The target is an HMA domain-containing protein from Alphaproteobacteria.

Target sequence: MTRAEKLTFAITGMGCVDCVAAIENAVMPMAGVEYVGVSLSSRTMTVRPGPGFDLAAIASRVRLLGYGVNEEGSYDAAPRSDCPCKVNSRRPAGSSR

Starting antibody Fv, numbered sequentially along each chain: VH: QVQLVQSGAEVKKPGSSVKVSCKASGYTFTRGFIHWVRQAPGQGLEWMGIILPGFGPPYYNQRFKGRVTITADESTSTAYMELSSLRSEDTAVYYCARTGIKDNKEAYWGQGTLVTVSS VL: DIVMTQTPLSLSVTPGQPASISCRSSQSLLLDDGNNLLHWYLQKPGQSPQLLIYKASNRASGVPDRFSGSGSGTDFTLKISRVEAEDVGVYYCMQNLESPTTFGQGTKLEIK

Predicted complex (target, then binder):
Amino acid sequence: MTRAEKLTFAITGMGCVDCVAAIENAVMPMAGVEYVGVSLSSRTMTVRPGPGFDLAAIASRVRLLGYGVNEEGSYDAAPRSDCPCKVNSRRPAGSSR
Amino acid sequence: QVQLVQSGAEVKKPGSSVKVSCKASGYTFTRGFIHWVRQAPGQGLEWMGIILPGFGPPYYNQRFKGRVTITADESTSTAYMELSSLRSEDTAVYYCARTGIKDNKEAYWGQGTLVTVSS
Amino acid sequence: DIVMTQTPLSLSVTPGQPASISCRSSQSLLLDDGNNLLHWYLQKPGQSPQLLIYKASNRASGVPDRFSGSGSGTDFTLKISRVEAEDVGVYYCMQNLESPTTFGQGTKLEIK
């Protein structure tokens, strides 16, 4: 909510919870990673960047594990604003999908 | 072709540690997960943890509360599981198992290592 | 932890007859892509476990077609259409949707 500067990446090739653990464990110690969360159900990796963050290094690390990485990006909006996360929508907050 | 060959049976006293080895062959060692699973006599299977060799720290079942340490040595293609502060209920066959990094289609298991904890 | 519950815990079958084993999970194993992260293993006497069925319904390589898996969500079934002597052992269901990976208690299949 108030820390809405997370980046979301599409991850391909994840087949079970072991993949989640592998990606999180490989990315969490990397420079500038303040948060990493991998979702098996949505096939995404969400990170919060901090000082020293290097997007290319993180993507490279995940690819070295054997998974595909595609950036999806989402905008900071909170009350916020325009979100390009496939959310082709300017829908009111609340009950929308 | 994939083979996992484990170290031999061990007899241990309560309070000591055991380190079981699992030598892998027939695949690229950093391209498969290694799991550790144990089975007490006459009982079911209990998952202990997992490592992807060369790619960060292992991940553990919290039931072991830090008593288990899983490591991997790429130069020898060997994974290790060390269990400390042994109790009699740790008497079990300990297995290593290899699964692929992309799907759930295959699983290869070592032959198992009996660890007996008795005074 | 996801609890996996198998029934029956023991099964005695005449050769050539069918067998059915149930596995229930304490929460859904269904992903939004339609896959269930539920797998079946057989441990024959004196052997290590071997994978039979992955993702609820897919036979692993080399597994005879008399083995089939079905179910979705929280309720899963392994069926053996015609039991043979080499099918003896303990059958386990397993989930790898959430850590820790957990197994059912096992179902011992015997020939009678």

All structures here, and every rise or fall in binding, are computed predictions that no measurement has confirmed.

What does VH I101Y do in CDR-H3, where the isoleucine's backbone hydrogen bonds to target Y67? The change is predicted to diminish binding, so the starting design remains the incumbent, the best so far. The variant cannot be placed reliably on the target. Tyrosine has the same backbone, which suggests that the trouble lies in fitting its larger side chain.

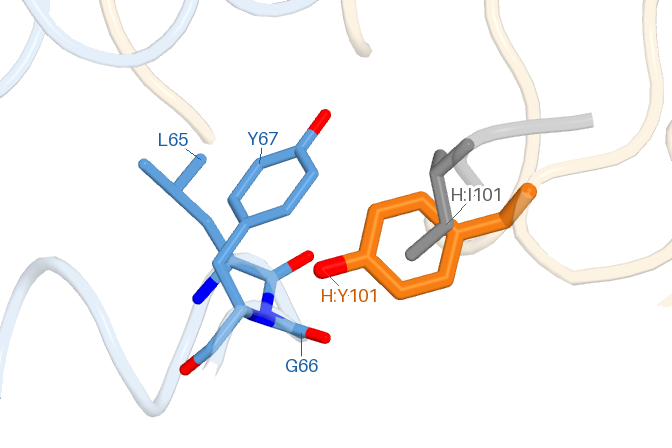
VH I101Y near target L65, G66 and Y67, with the old side chain gray, the new one orange and the target residues blue. The close-ups each come from a single predicted structure, whose polar contacts are dashed; the description keeps to bonds found in a majority of the models.

How about VH T99Q, which lengthens a CDR-H3 residue that only grazes target D18? This step is computed to be unfavorable. No dependable binding geometry emerges, perhaps because glutamine needs more room than this spot offers.

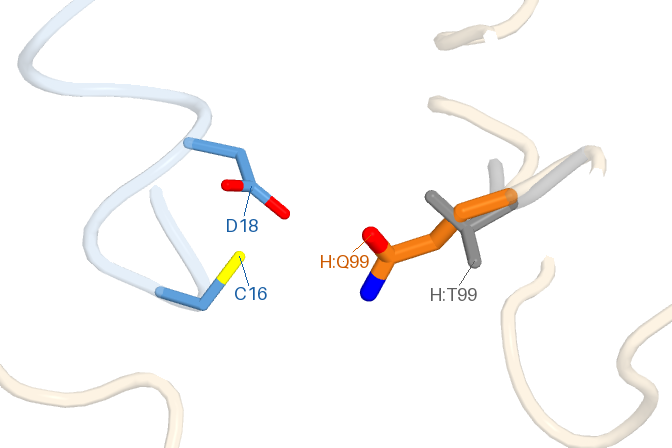
VH T99Q beside target C16 and D18.

In CDR-L3, VL E98 just brushes target V17, so what comes of VL E98W? Tryptophan is predicted to diminish binding, and the model no longer settles on a clear complex. A nearby valine may be too little to accommodate so large a ring, or the lost charge may matter.

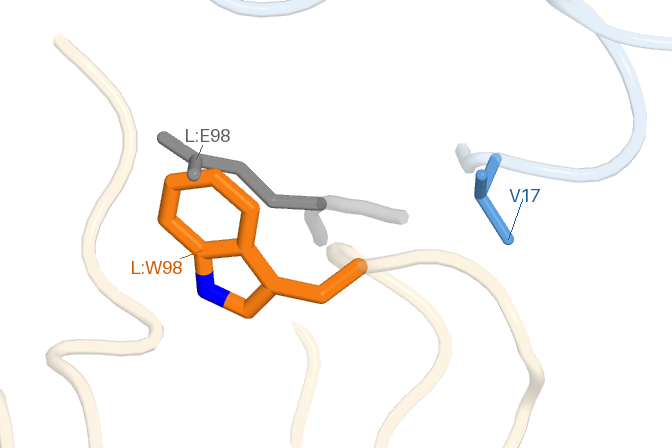
VL E98W next to target V17.

What happens when VH Y59S removes a CDR-H2 ring that rests against target A21? The change is predicted to boost binding, and this variant becomes the incumbent. Serine gives up the packing and hydrogen bonds to target N25, one helical turn along. A short hydroxyl side chain probably suits that polar amide better than the bulky ring suited the small alanine.

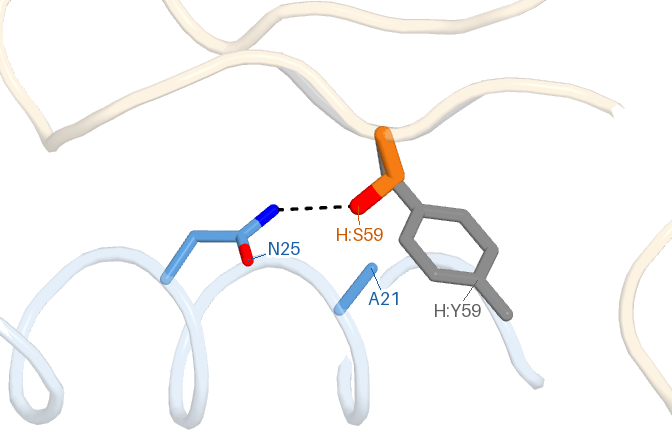
VH Y59S with target A21 and N25.

Nearby, VH P57 lies against target N25 and hydrogen bonds to it through the backbone. How does VH P57H fare? It is computed to be unfavorable and is dropped. Histidine keeps both interactions, and VL K55 even gains packing against target K86, so the contacts do not explain the result. Proline's rigidity may help hold CDR-H2 in shape.

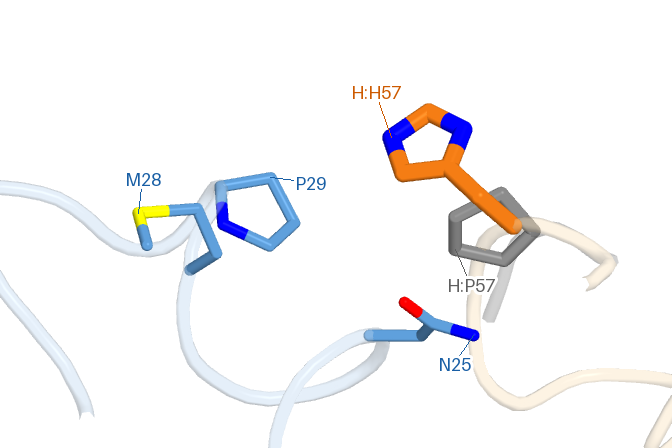
VH P57H near target N25, M28 and P29.

What is the effect of VL L31V, which shortens the CDR-L1 leucine that sits against target L40? It is predicted to diminish binding sharply, and no trustworthy arrangement of the complex remains. Valine is still hydrophobic, but it branches closer to the backbone and may fail to reach the target leucine.

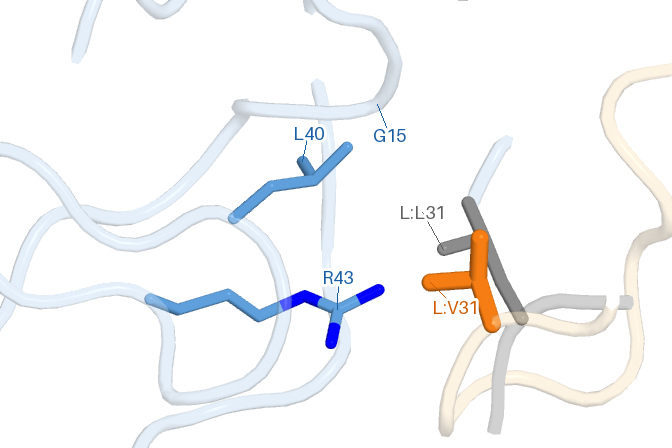
VL L31V among target G15, L40 and R43.

In CDR-H2, VH F55 leans on R61, L64 and L65 along a target helix. What does adding a hydroxyl through VH F55Y do? The computed effect is unfavorable, with the antibody's placement left uncertain. A hydroxyl is costly to bury without a hydrogen-bond partner, which could be the problem beside these leucines.

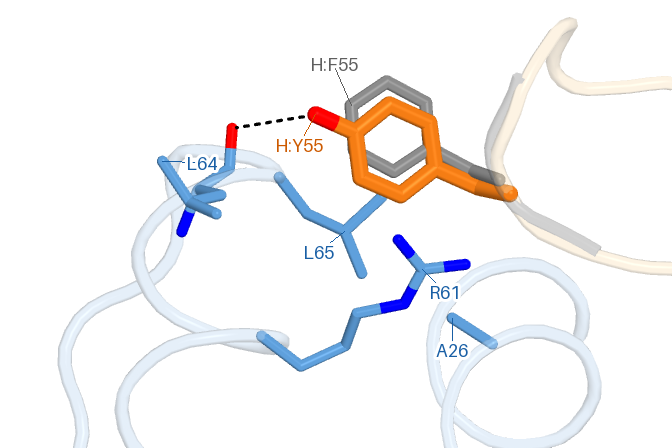
VH F55Y with target A26, R61, L64 and L65.

What if VL L31P and VL L37A come together, replacing one leucine that contacts target L40 and another that covers target G15 and C16? The pair is computed to be strongly unfavorable, and the variant has no convincing fit. Lost hydrophobic packing is a likely cause, and proline may also bend CDR-L1, but this step cannot apportion the blame.

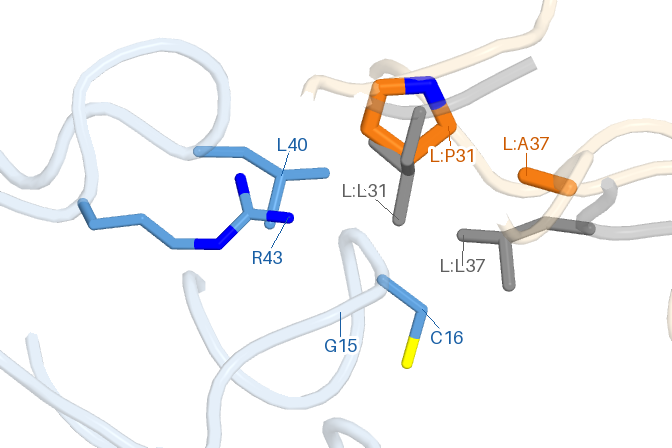
VL L31P and VL L37A near target G15, C16, L40 and R43.

How does a flexible side chain do in place of the glutamate that skims target V17, as in VL E98M? Methionine is predicted to diminish binding greatly, leaving no reliable picture of the contacts. With two different hydrophobic replacements losing ground, the glutamate's charge or polarity seems to matter more than its faint contact implies.

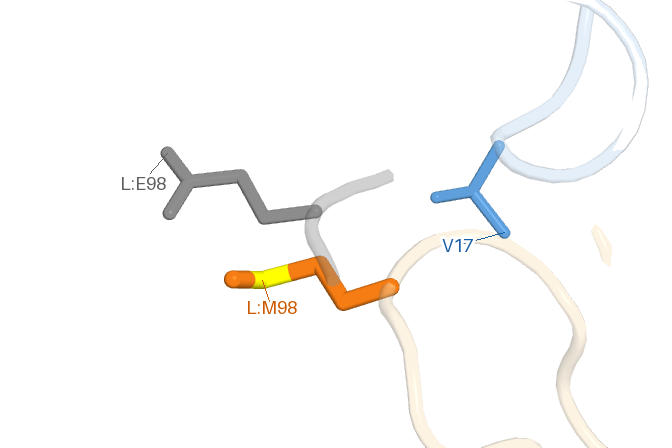
VL E98M beside target V17.

VH G56 lightly touches target N25 and R61, while VL L97 grazes target V17 and L40. What follows from combining VH G56H with VL L97M? The result is computed to be highly unfavorable, and the binding mode becomes unclear. Glycine allows tight turns that histidine might strain, though either change could be responsible.

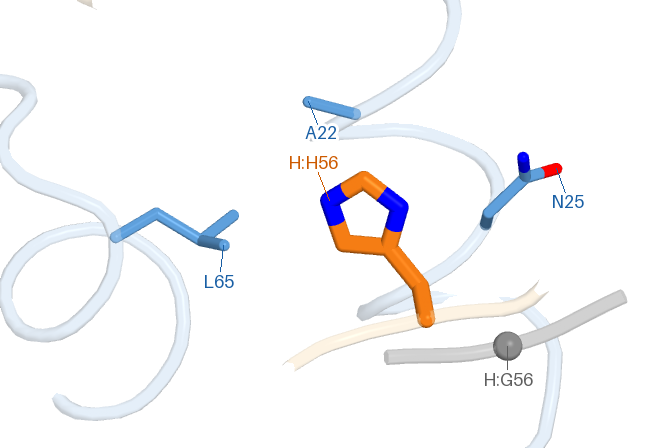
VH G56H near target A22, N25 and L65.

What about VL D33S, at a CDR-L1 aspartate that forms a salt bridge with target R43? This change is predicted to diminish binding. The variant cannot be positioned with confidence, but the probable reason is simple: neutral serine cannot replace the attraction between a carboxylate and an arginine.

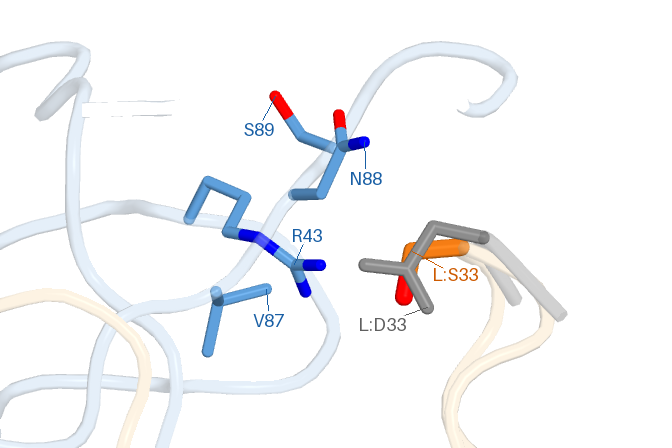
VL D33S with target R43, V87, N88 and S89.

In CDR-H1, VH R31 hydrogen bonds to the backbone of target L64. Where does VH R31A leave the design? Predicted binding is essentially unchanged, and the incumbent keeps its arginine. Alanine makes no lasting contact with the target, so the hydrogen bond appears to be worth little, as often happens when water can take its place.

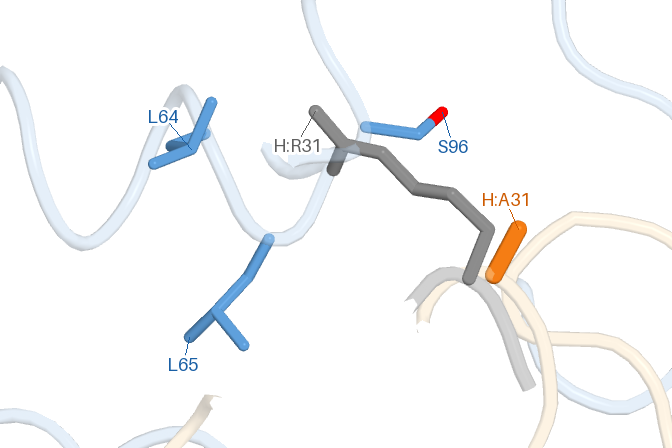
VH R31A near target L64, L65 and S96.

And what if VH R31F replaces that hydrogen-bond donor while VH P57H replaces the proline against target N25? Together they are computed to be unfavorable. Phenylalanine finds no stable partner, and histidine retains the backbone hydrogen bond to target N25 but loses the packing. Since VH P57H lost ground alone, it may be enough to account for this outcome.

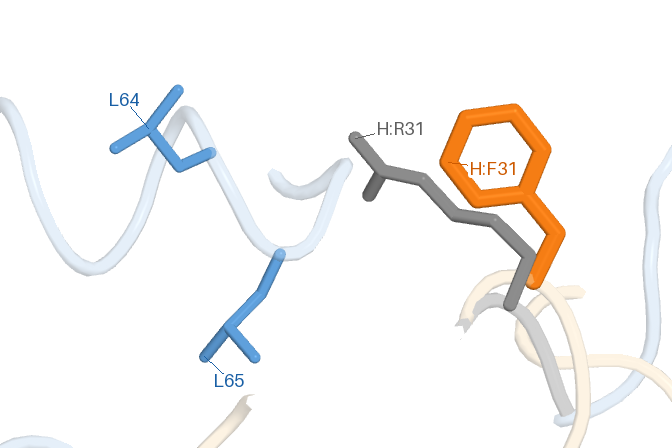
VH R31F beside target L64 and L65.

What does VH T99F bring to the position where threonine sits at the edge of target D18? The ring is predicted to diminish binding severely, and no well-defined complex results. Both polar glutamine and nonpolar phenylalanine do worse than threonine, which points to size as a shared problem. A greasy ring beside a charged aspartate could add to the cost.

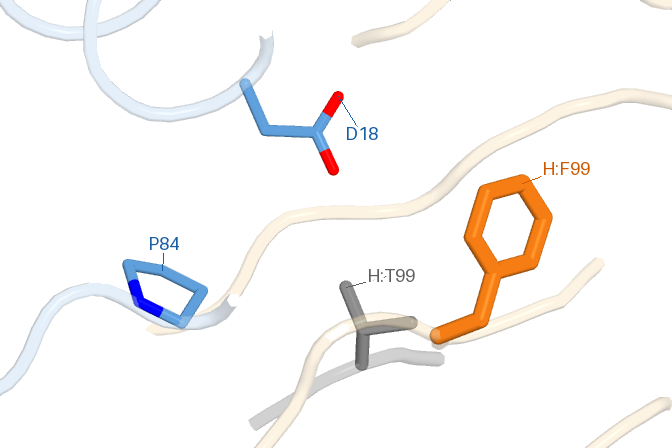
VH T99F with target D18 and P84.

Neither VH N104 in CDR-H3 nor VL K55 in CDR-L2 holds a steady target contact in the incumbent. What do VH N104S and VL K55F do together? They are predicted to boost binding, and both join VH Y59S in the new incumbent. The serine now brushes target C16, and the phenylalanine target G15. They may fit this loop more comfortably, but such light contacts explain little, and neither change can be credited alone.

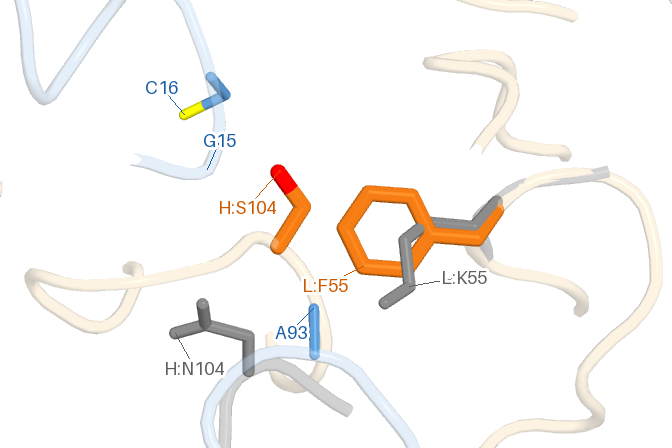
VH N104S and VL K55F near target G15, C16 and A93.

Next door, VH K105 also lacks a persistent target contact, so how does VH K105F turn out? It is computed to be unfavorable, and the lysine stays. The ring makes only glancing contact with A93 and R97 in the target's tail, and the binding pose moves. That shift may cost more than these marginal contacts return.

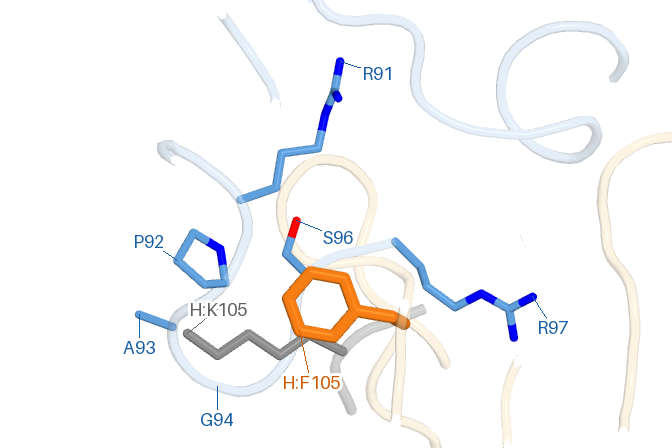
VH K105F with target residues including R91, A93 and R97.

In the incumbent, VH F55 rests on target R61, L64 and L65 and shares a backbone-to-backbone hydrogen bond with target A26. What does VH F55W make of this site? The change is computed to be favorable and is kept. Tryptophan preserves the packing, while its backbone hydrogen bonds to target R61 in place of A26. The broader ring plausibly covers the leucines and the arginine's hydrocarbon stem better, without the projecting hydroxyl that tyrosine brought.

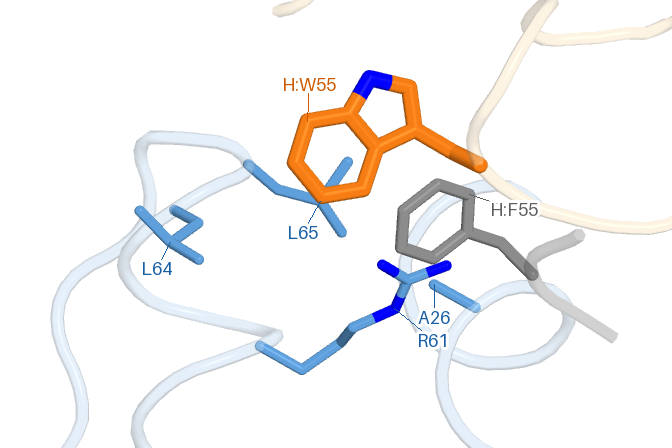
VH F55W with target A26, R61, L64 and L65.

The best design overall carries VH F55W, VH Y59S, VH N104S and VL K55F. Together these changes are predicted to boost binding greatly over the start, although confidence in the modelled interface is only moderate.

Final sequence: VH: QVQLVQSGAEVKKPGSSVKVSCKASGYTFTRGFIHWVRQAPGQGLEWMGIILPGWGPPSYNQRFKGRVTITADESTSTAYMELSSLRSEDTAVYYCARTGIKDSKEAYWGQGTLVTVSS VL: DIVMTQTPLSLSVTPGQPASISCRSSQSLLLDDGNNLLHWYLQKPGQSPQLLIYFASNRASGVPDRFSGSGSGTDFTLKISRVEAEDVGVYYCMQNLESPTTFGQGTKLEIK

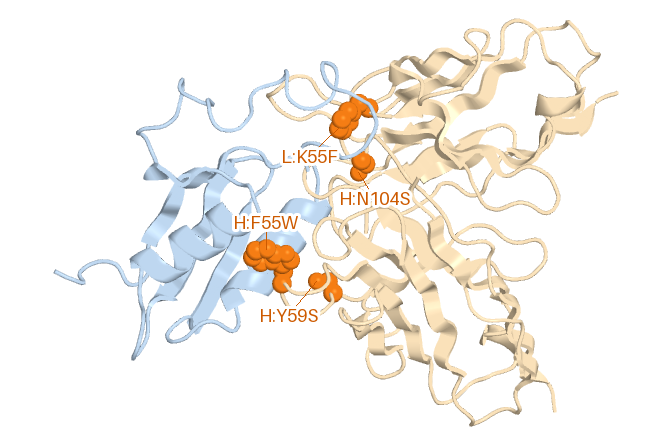
The whole final complex, with the target pale blue, the binder pale orange and the side chains that differ from the start as orange spheres.

For this target, the predictions favor hydrophobic side chains of the right shape on two patches. The target helix bearing R61, L64 and L65 is best served by a large aromatic at VH 55, with tryptophan ahead of phenylalanine and tyrosine behind it. Target L40 and C16 are met by leucines at VL 31 and VL 37, with the clearer evidence for VL 31. In the final model, VH F33, VH H35 and VH I50 also gather around target D18, and VL N96 holds target C16 and V17, though none of these binder positions was varied.

At the polar sites, the predictions favor a small hydrogen-bonding residue at VH 59 and proline at VH 57 for target N25, and an acid at VL 33, alongside VL D32, for target R43. CDR-H3 grips target Y67 and G66 through VH I101 and VH K102. Serine at VH 104 and phenylalanine at VL 55 are favored as a pair, while the arginine at VH 31 looks dispensable.

The same predictions argue against extra bulk at VH 99 or VH 101, a shorter side chain at VL 31, and hydrophobic replacements for VL E98 or VH K105. A position that hardly touches this target is not necessarily free to change.